Mutating a minibinder against a bacterial putative zinc-finger domain-containing protein

Target sequence: MKCDDVFKLISDYIDRELKRDIEEIIEEHIRECERCFALMKTLEKTIFLSKSIYKRRRKVPKKVLEKVYYEVRIRYRK

Starting binder: MDLFEQTIELWKAILSAMGQILEEMNDEDAKELLEIVKELSKEEIKNLRKAASKEMVKIMYKRLKKVLDEFIDLFED

Predicted starting complex, target first:
């Protein structure tokens, strides 16, 4: 598979939404392609952080959430 | 605006938001996660500049936008 073709599946790969035989094809490619591996790890870490914060969302002070919400919403609506 | 630049700015905004949340939580788990945010801010955006094709940037943007939408969902309103 070409790098661009592998990367079309990389989001679903990170989310564990692919069939195992397709996962193996992607894993083989990233073992040999530093470019795809580096970009995948970068995205994977960002997603891990997002999920970790979401799991702990009730521990986050409400005033902090409101501040961050306004900053994000104003800049990146839709 | 260039999609590459849009993707970088989106990513920086996400990491900034995560950092602010984690700094205020200030527990042991948050400290570990904050270190990952700092490393991503330093190195991984630089790797995007070096390695990503136009198609890869497009895919990165879409996935990061999903992450941003998750932050919007943190609010109960």
């Amino acid at each position: 598979m070409k790098c661009d073709d592998v990367f079309k599946l990389i989001s679903d790969y990170i989310d564990r939404e692919l069939k195992r035989d397709i996962e193996e094809i992607i894993e083989e490619h990233i073992r040999e392609c530093e470019r795809c591996f580096a970009l995948m790890k970068t995205l994977e870490k960002t997603i891990f952080l997002s999920k970790s914060i979401y799991k702990r969302r009730r521990k986050v002070p409400k005033k902090v959430l409101e501040k961050v919400y306004y900053e994000v919403r104003i800049r990146y609506r839709k | 605006m260039d999609l590459f630049e849009q993707t970088i700015e989106l990513w920086k905004a996400i990491l900034s938001a995560m950092g602010q949340i984690l700094e205020e939580m200030n527990d042991e788990d948050a400290k570990e996660l904050l270190e990952i945010v700092k490393e991503l801010s330093k190195e991984e955006i630089k790797n995007l500049r070096k390695a990503a094709s136009k198609e890869m940037v497009k895919i990165m943007y879409k996935r990061l936008k999903k992450v941003l939408d998750e932050f919007i969902d943190l609010f109960e309103d």

Every structure, and every gain, loss or tie described here, is a computed estimate rather than a measurement.

1. Q: What does I14P+L68M, in helices 1 and 3, do to the starting binder?
A: The predicted loss is large, so the start remains the current lead. P14 gives up a faint contact with target T46, and M68 keeps target Y76 but loses V72. Proline lacks a backbone NH and may distort helix 1, though neither mutation is tested alone.

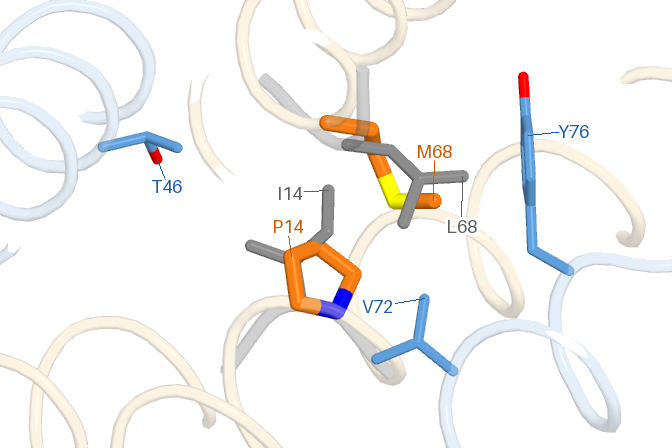
I14P and L68M, with old side chains in gray, new ones in orange and target T46, V72 and Y76 in blue. Throughout, dashed lines are the polar contacts of just the one model drawn; the discussion ignores those that don't recur across predictions.

2. Q: How does W11F+Q20E, in helix 1, compare with the current lead?
A: Predicted binding is about the same, and neither mutation is kept. F11 rests against target T42 and T46 but cannot make tryptophan's hydrogen bond to T46. E20 gains a salt bridge to target K67, while the former hydrogen-bond partner, target E71, becomes a nearby like charge. These effects may cancel.

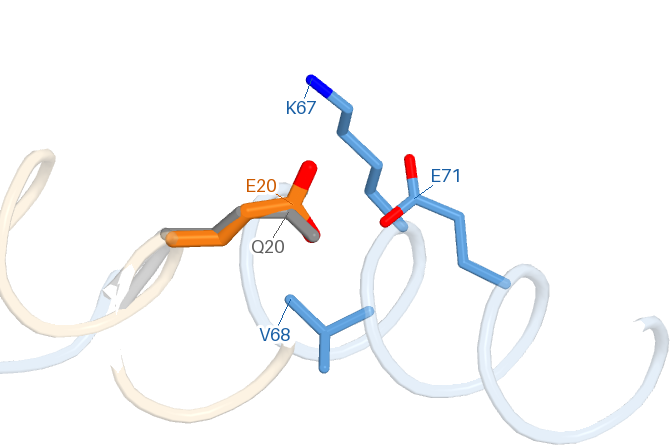
Q20E with target K67, V68 and E71.

3. Q: What follows from L10G+A13V in helix 1?
A: This mutant is predicted to bind worse and is dropped. V13 extends alanine's contact with target Y76 to V72 and R75, but G10 all but loses leucine's hold on Y76. Glycine removes a hydrophobic surface and favors helices poorly, which may outweigh the added contacts.

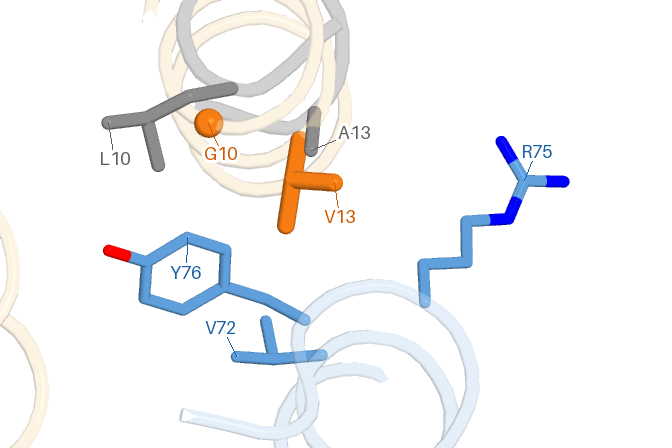
L10G and A13V with target V72, R75 and Y76.

4. Q: How does S16D+I59V, in helices 1 and 3, fare?
A: A predicted gain makes it the current lead. S16 has no stable partner, whereas D16 forms a salt bridge with target R75. The smaller V59 keeps target F7 and lets go of K8. The new charge pair is a plausible cause, but is not isolated.

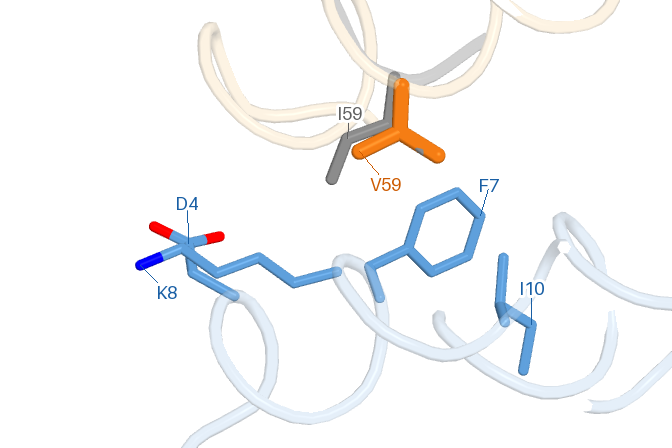
I59V with target D4, F7, K8 and I10.

5. Q: What is the effect of I21L+V37L, in helices 1 and 2?
A: Predicted binding hardly moves, and the current lead stands. L21 retains target I53 and V68 while losing V60 and L65; L37 meets target L49 just as valine does. Binder M25 and L40 pick up contacts, perhaps compensating.

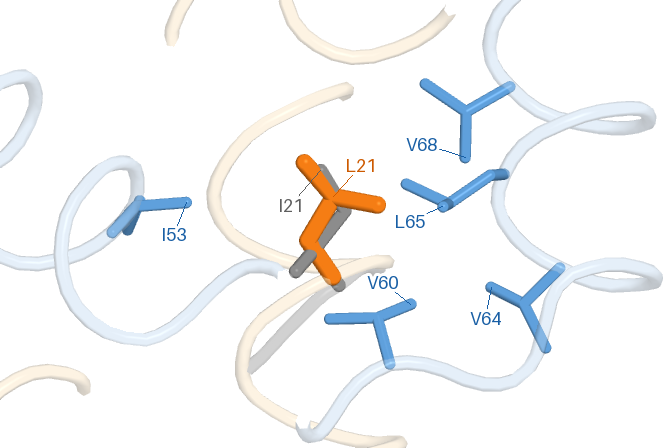
I21L with target I53, V60, L65 and V68.

6. Q: What happens with M25T in helix 1, N47Y in helix 2 and S53Y in the following loop, combined as M25T+N47Y+S53Y?
A: The result is a predicted loss, and none is kept. Methionine lies along target R56, K59 and V60, but the shorter threonine only grazes the last two. The tyrosines replace hydrogen bonds to target T42 and D4 with packing against A38 and D4. Any of these changes could contribute.

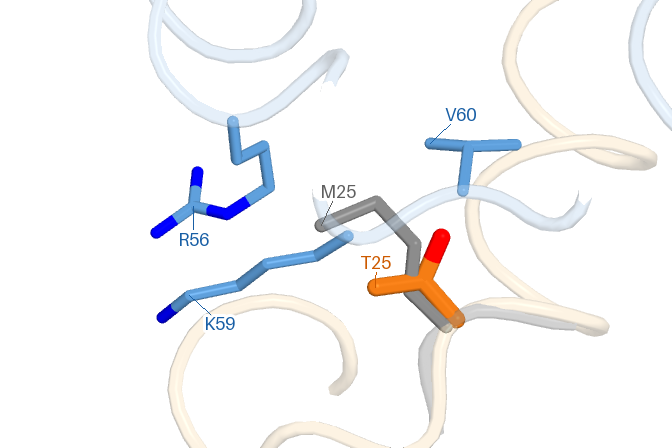
M25T with target R56, K59 and V60.

7. Q: Where does A17E+L40F, in helices 1 and 2, leave binding?
A: It is predicted to bind worse, so the current lead stays. E17 pairs with target R75, but also presses a charge against hydrophobic V68 and V72, near negative E71. That setting may cost more than the salt bridge returns. F40 adds bulk while touching the same target T42 and K45 as leucine.

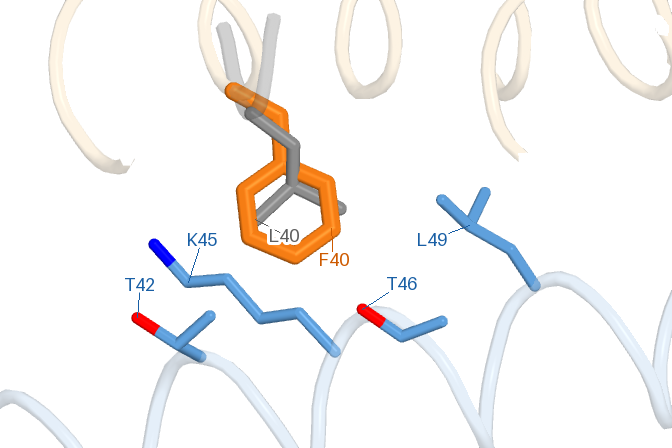
L40F with target T42, K45, T46 and L49.

8. Q: What comes of E39D+E55H+I72Q, in helices 2 and 3?
A: A predicted loss rules it out. D39 turns a marginal contact with target K45 into a salt bridge, H55 stays against target D4, and Q72 keeps target Y69 while adding a hydrogen bond to R73. Binder A51 loses target L39, but the contacts offer no clear explanation.

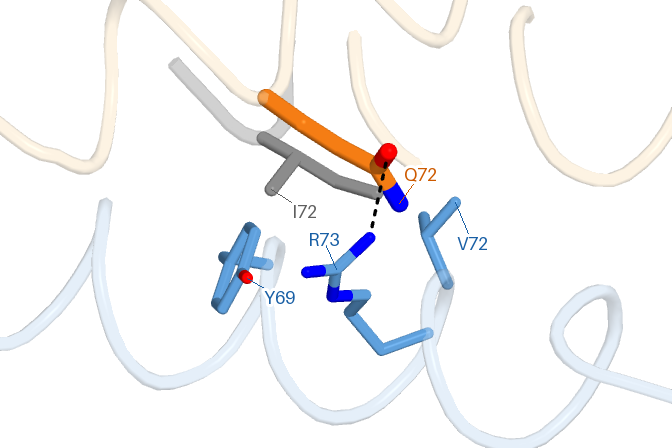
I72Q with target Y69, V72 and R73.

9. Q: How does M25L+L74Y+F75W, in helices 1 and 3, perform?
A: The prediction is roughly a tie, and the mutant is set aside. L25 preserves methionine's contacts with target R56, K59 and V60. Y74 keeps target Y54 but loses R57, while W75 keeps target L65 and trades E66 and Y69 for I53 and R57. The larger rings seem to rearrange contacts without net benefit.

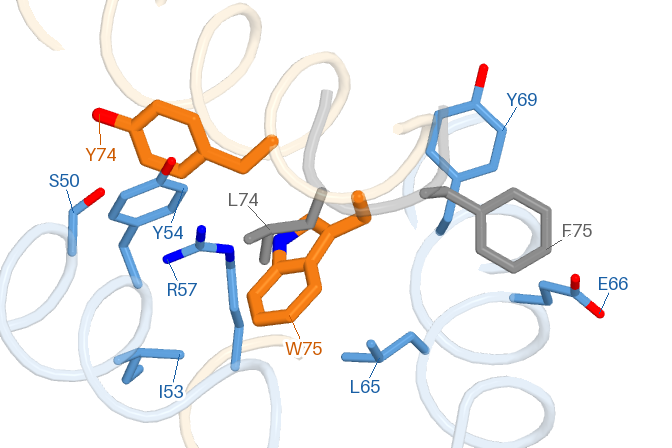
L74Y and F75W with target I53, Y54, R57, L65 and Y69.

10. Q: What does A13L+A51N+M60Y, one mutation per helix, do?
A: It is predicted to bind better and becomes the current lead. L13 adds target V72 to alanine's R75 and Y76. Valine reaches these too in mutant 3, where L10G may mask any benefit. N51 keeps target L39 and adds a backbone-mediated hydrogen bond with R35. Y60 retains methionine's packing on target F7 and L39, adds L43, and hydrogen-bonds to the backbone of L39 and L43. A ring bearing a hydroxyl plausibly suits this site, though the three mutations share the credit.

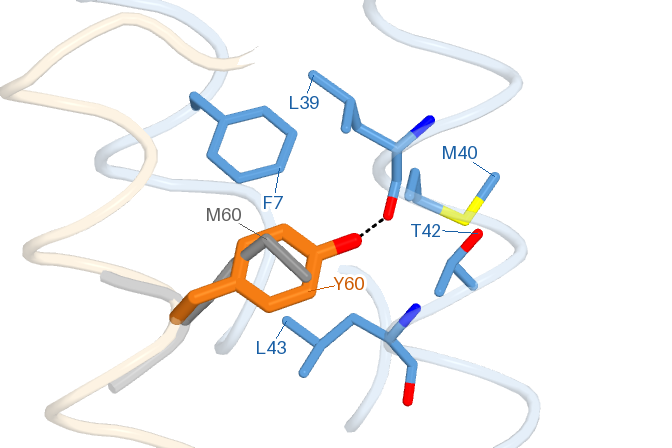
M60Y with target F7, L39, T42 and L43.

11. Q: What about L33E+L74F, in helices 2 and 3?
A: Another predicted gain, and both mutations carry forward. E33 loses leucine's contact with target F48 but keeps L49, hydrogen-bonds to S52 and takes over the R56 salt bridge from binder D29. Glutamate appears suited to this partly hydrophobic, partly polar spot. F74 keeps target Y54 and loses R57, as tyrosine does in mutant 9, so its share is uncertain.

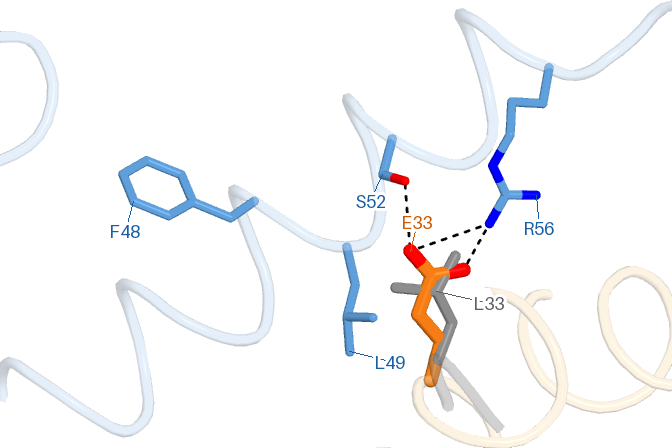
L33E with target F48, L49, S52 and R56.

12. Q: How does M18T+I36E, in helices 1 and 2, turn out?
A: The mutant is predicted to bind worse and is discarded. M18 spans target T46, L49, S50 and I53, whereas T18 reaches only I53. E36 loses isoleucine's packing on target K45 and L49 and finds no lasting partner. Binder E33 also loses its bonds to target S52 and R56. This stretch probably needs hydrophobic cover.

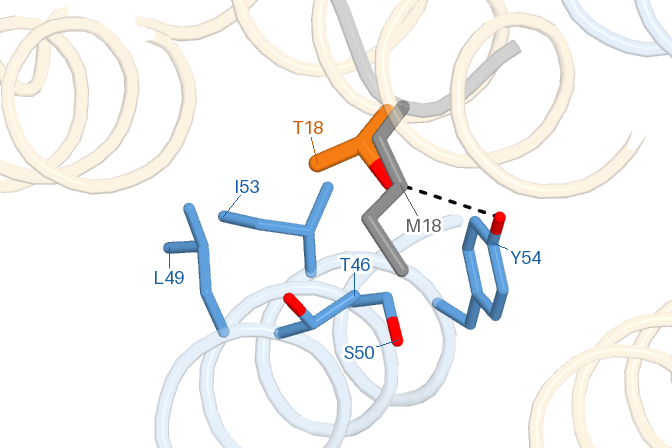
M18T with target T46, L49, S50, I53 and Y54.

13. Q: What results from E44G+F75L, in helices 2 and 3?
A: It is predicted to bind better and takes over as the current lead. G44 gives up glutamate's hydrogen bond and most of its contact with target T42, which now hydrogen-bonds to binder Y60. L75 adds target V68 to phenylalanine's L65 and Y69, and binder F74 gains target I53 and a backbone-mediated bond with R57. The smaller side chains may let their neighbors settle, but their effects are not separated.

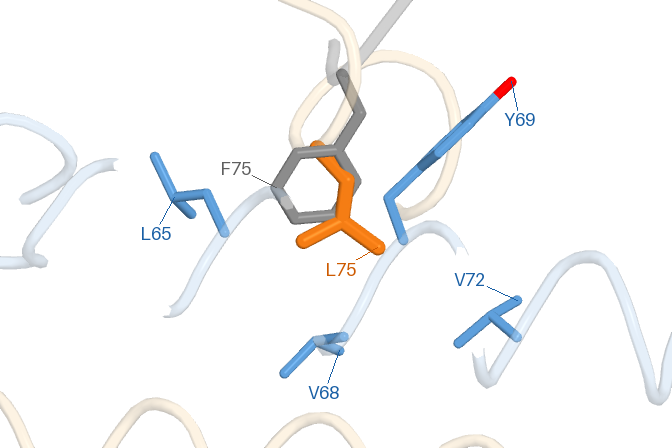
F75L with target L65, V68, Y69 and V72.

14. Q: What does E76K+D77N do at the binder's C-terminus?
A: Predicted binding is essentially level, so neither is adopted. K76 still lies against target Y69 but loses glutamate's hydrogen bond to it. N77 replaces packing against target R57 with a backbone-mediated hydrogen bond. Charge seems to matter little at this tip.

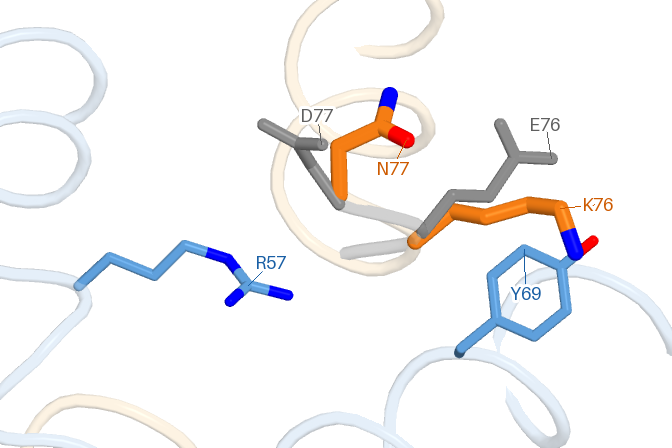
E76K and D77N with target R57 and Y69.

15. Q: How does E24Y+G44P+L68A, spread over the three helices, compare?
A: A predicted loss leaves the current lead in place. Y24 still meets target V64, P44 now rests on target T42, and A68 still touches target Y76. The contacts reveal little; proline may strain helix 2, or alanine may fill leucine's space poorly.

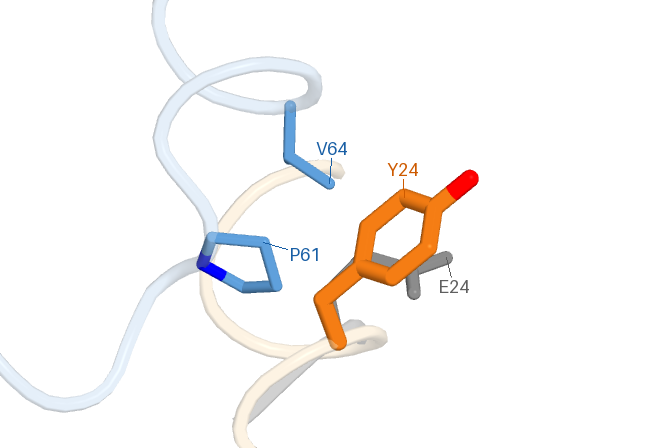
E24Y with target P61 and V64.

16. Q: What is the outcome of Y60L+L64M+L68W in helix 3?
A: It is predicted to bind worse and is not kept. L60 retains target F7 and L43 but loses packing on L39 and all of tyrosine's hydrogen bonds. M64 shifts from target L43 to T46, and W68 adds target V72 to Y76. Losing the hydroxyl is a likely cause, consistent with mutant 10 though unproven.

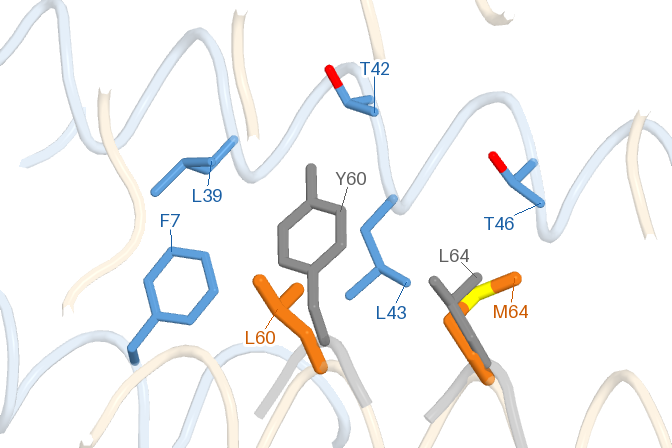
Y60L and L64M with target F7, L39, T42, L43 and T46.

The best design overall is mutant 13, which carries A13L+S16D+L33E+E44G+A51N+I59V+M60Y+L74F+F75L and is predicted to bind far better than the start.

Final binder: MDLFEQTIELWKLILDAMGQILEEMNDEDAKEELEIVKELSKEGIKNLRKNASKEMVKVYYKRLKKVLDEFIDFLED

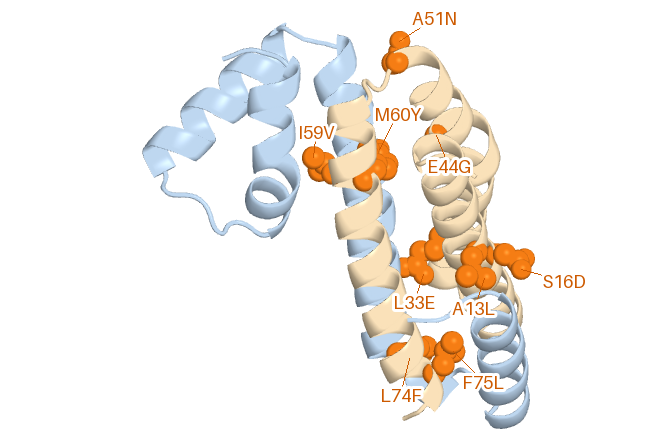
The final complex, with the target pale blue, the binder pale orange and side chains that differ from the start as orange spheres.

What does this target want from a binder? Mutations always come in groups here, so each preference is an inference. The predictions favor broad hydrophobic cover. Binder L10, L13 and L68 gather around target Y76; M18 covers target L49 and I53; I36 also meets target L49; and methionine or leucine at 25 reaches target V60. Binder F74 lies against target I53 and Y54, and L75 against target L65, V68 and Y69. At target F7, L39 and L43, the predictions favor tyrosine at binder position 60, which both packs and hydrogen-bonds, alongside M56 and V59.

They also favor acidic side chains beside target arginines, with binder D16 facing R75 and E33 facing R56. Binder R63 pairs with target D15 from the start, though it is never varied.

The predictions argue against proline within the helices, shrinking binder positions 10, 18 or 25, and placing glutamate at 17 or 36, next to hydrophobic target residues. An extra salt bridge or a bigger ring does not by itself ensure a predicted gain.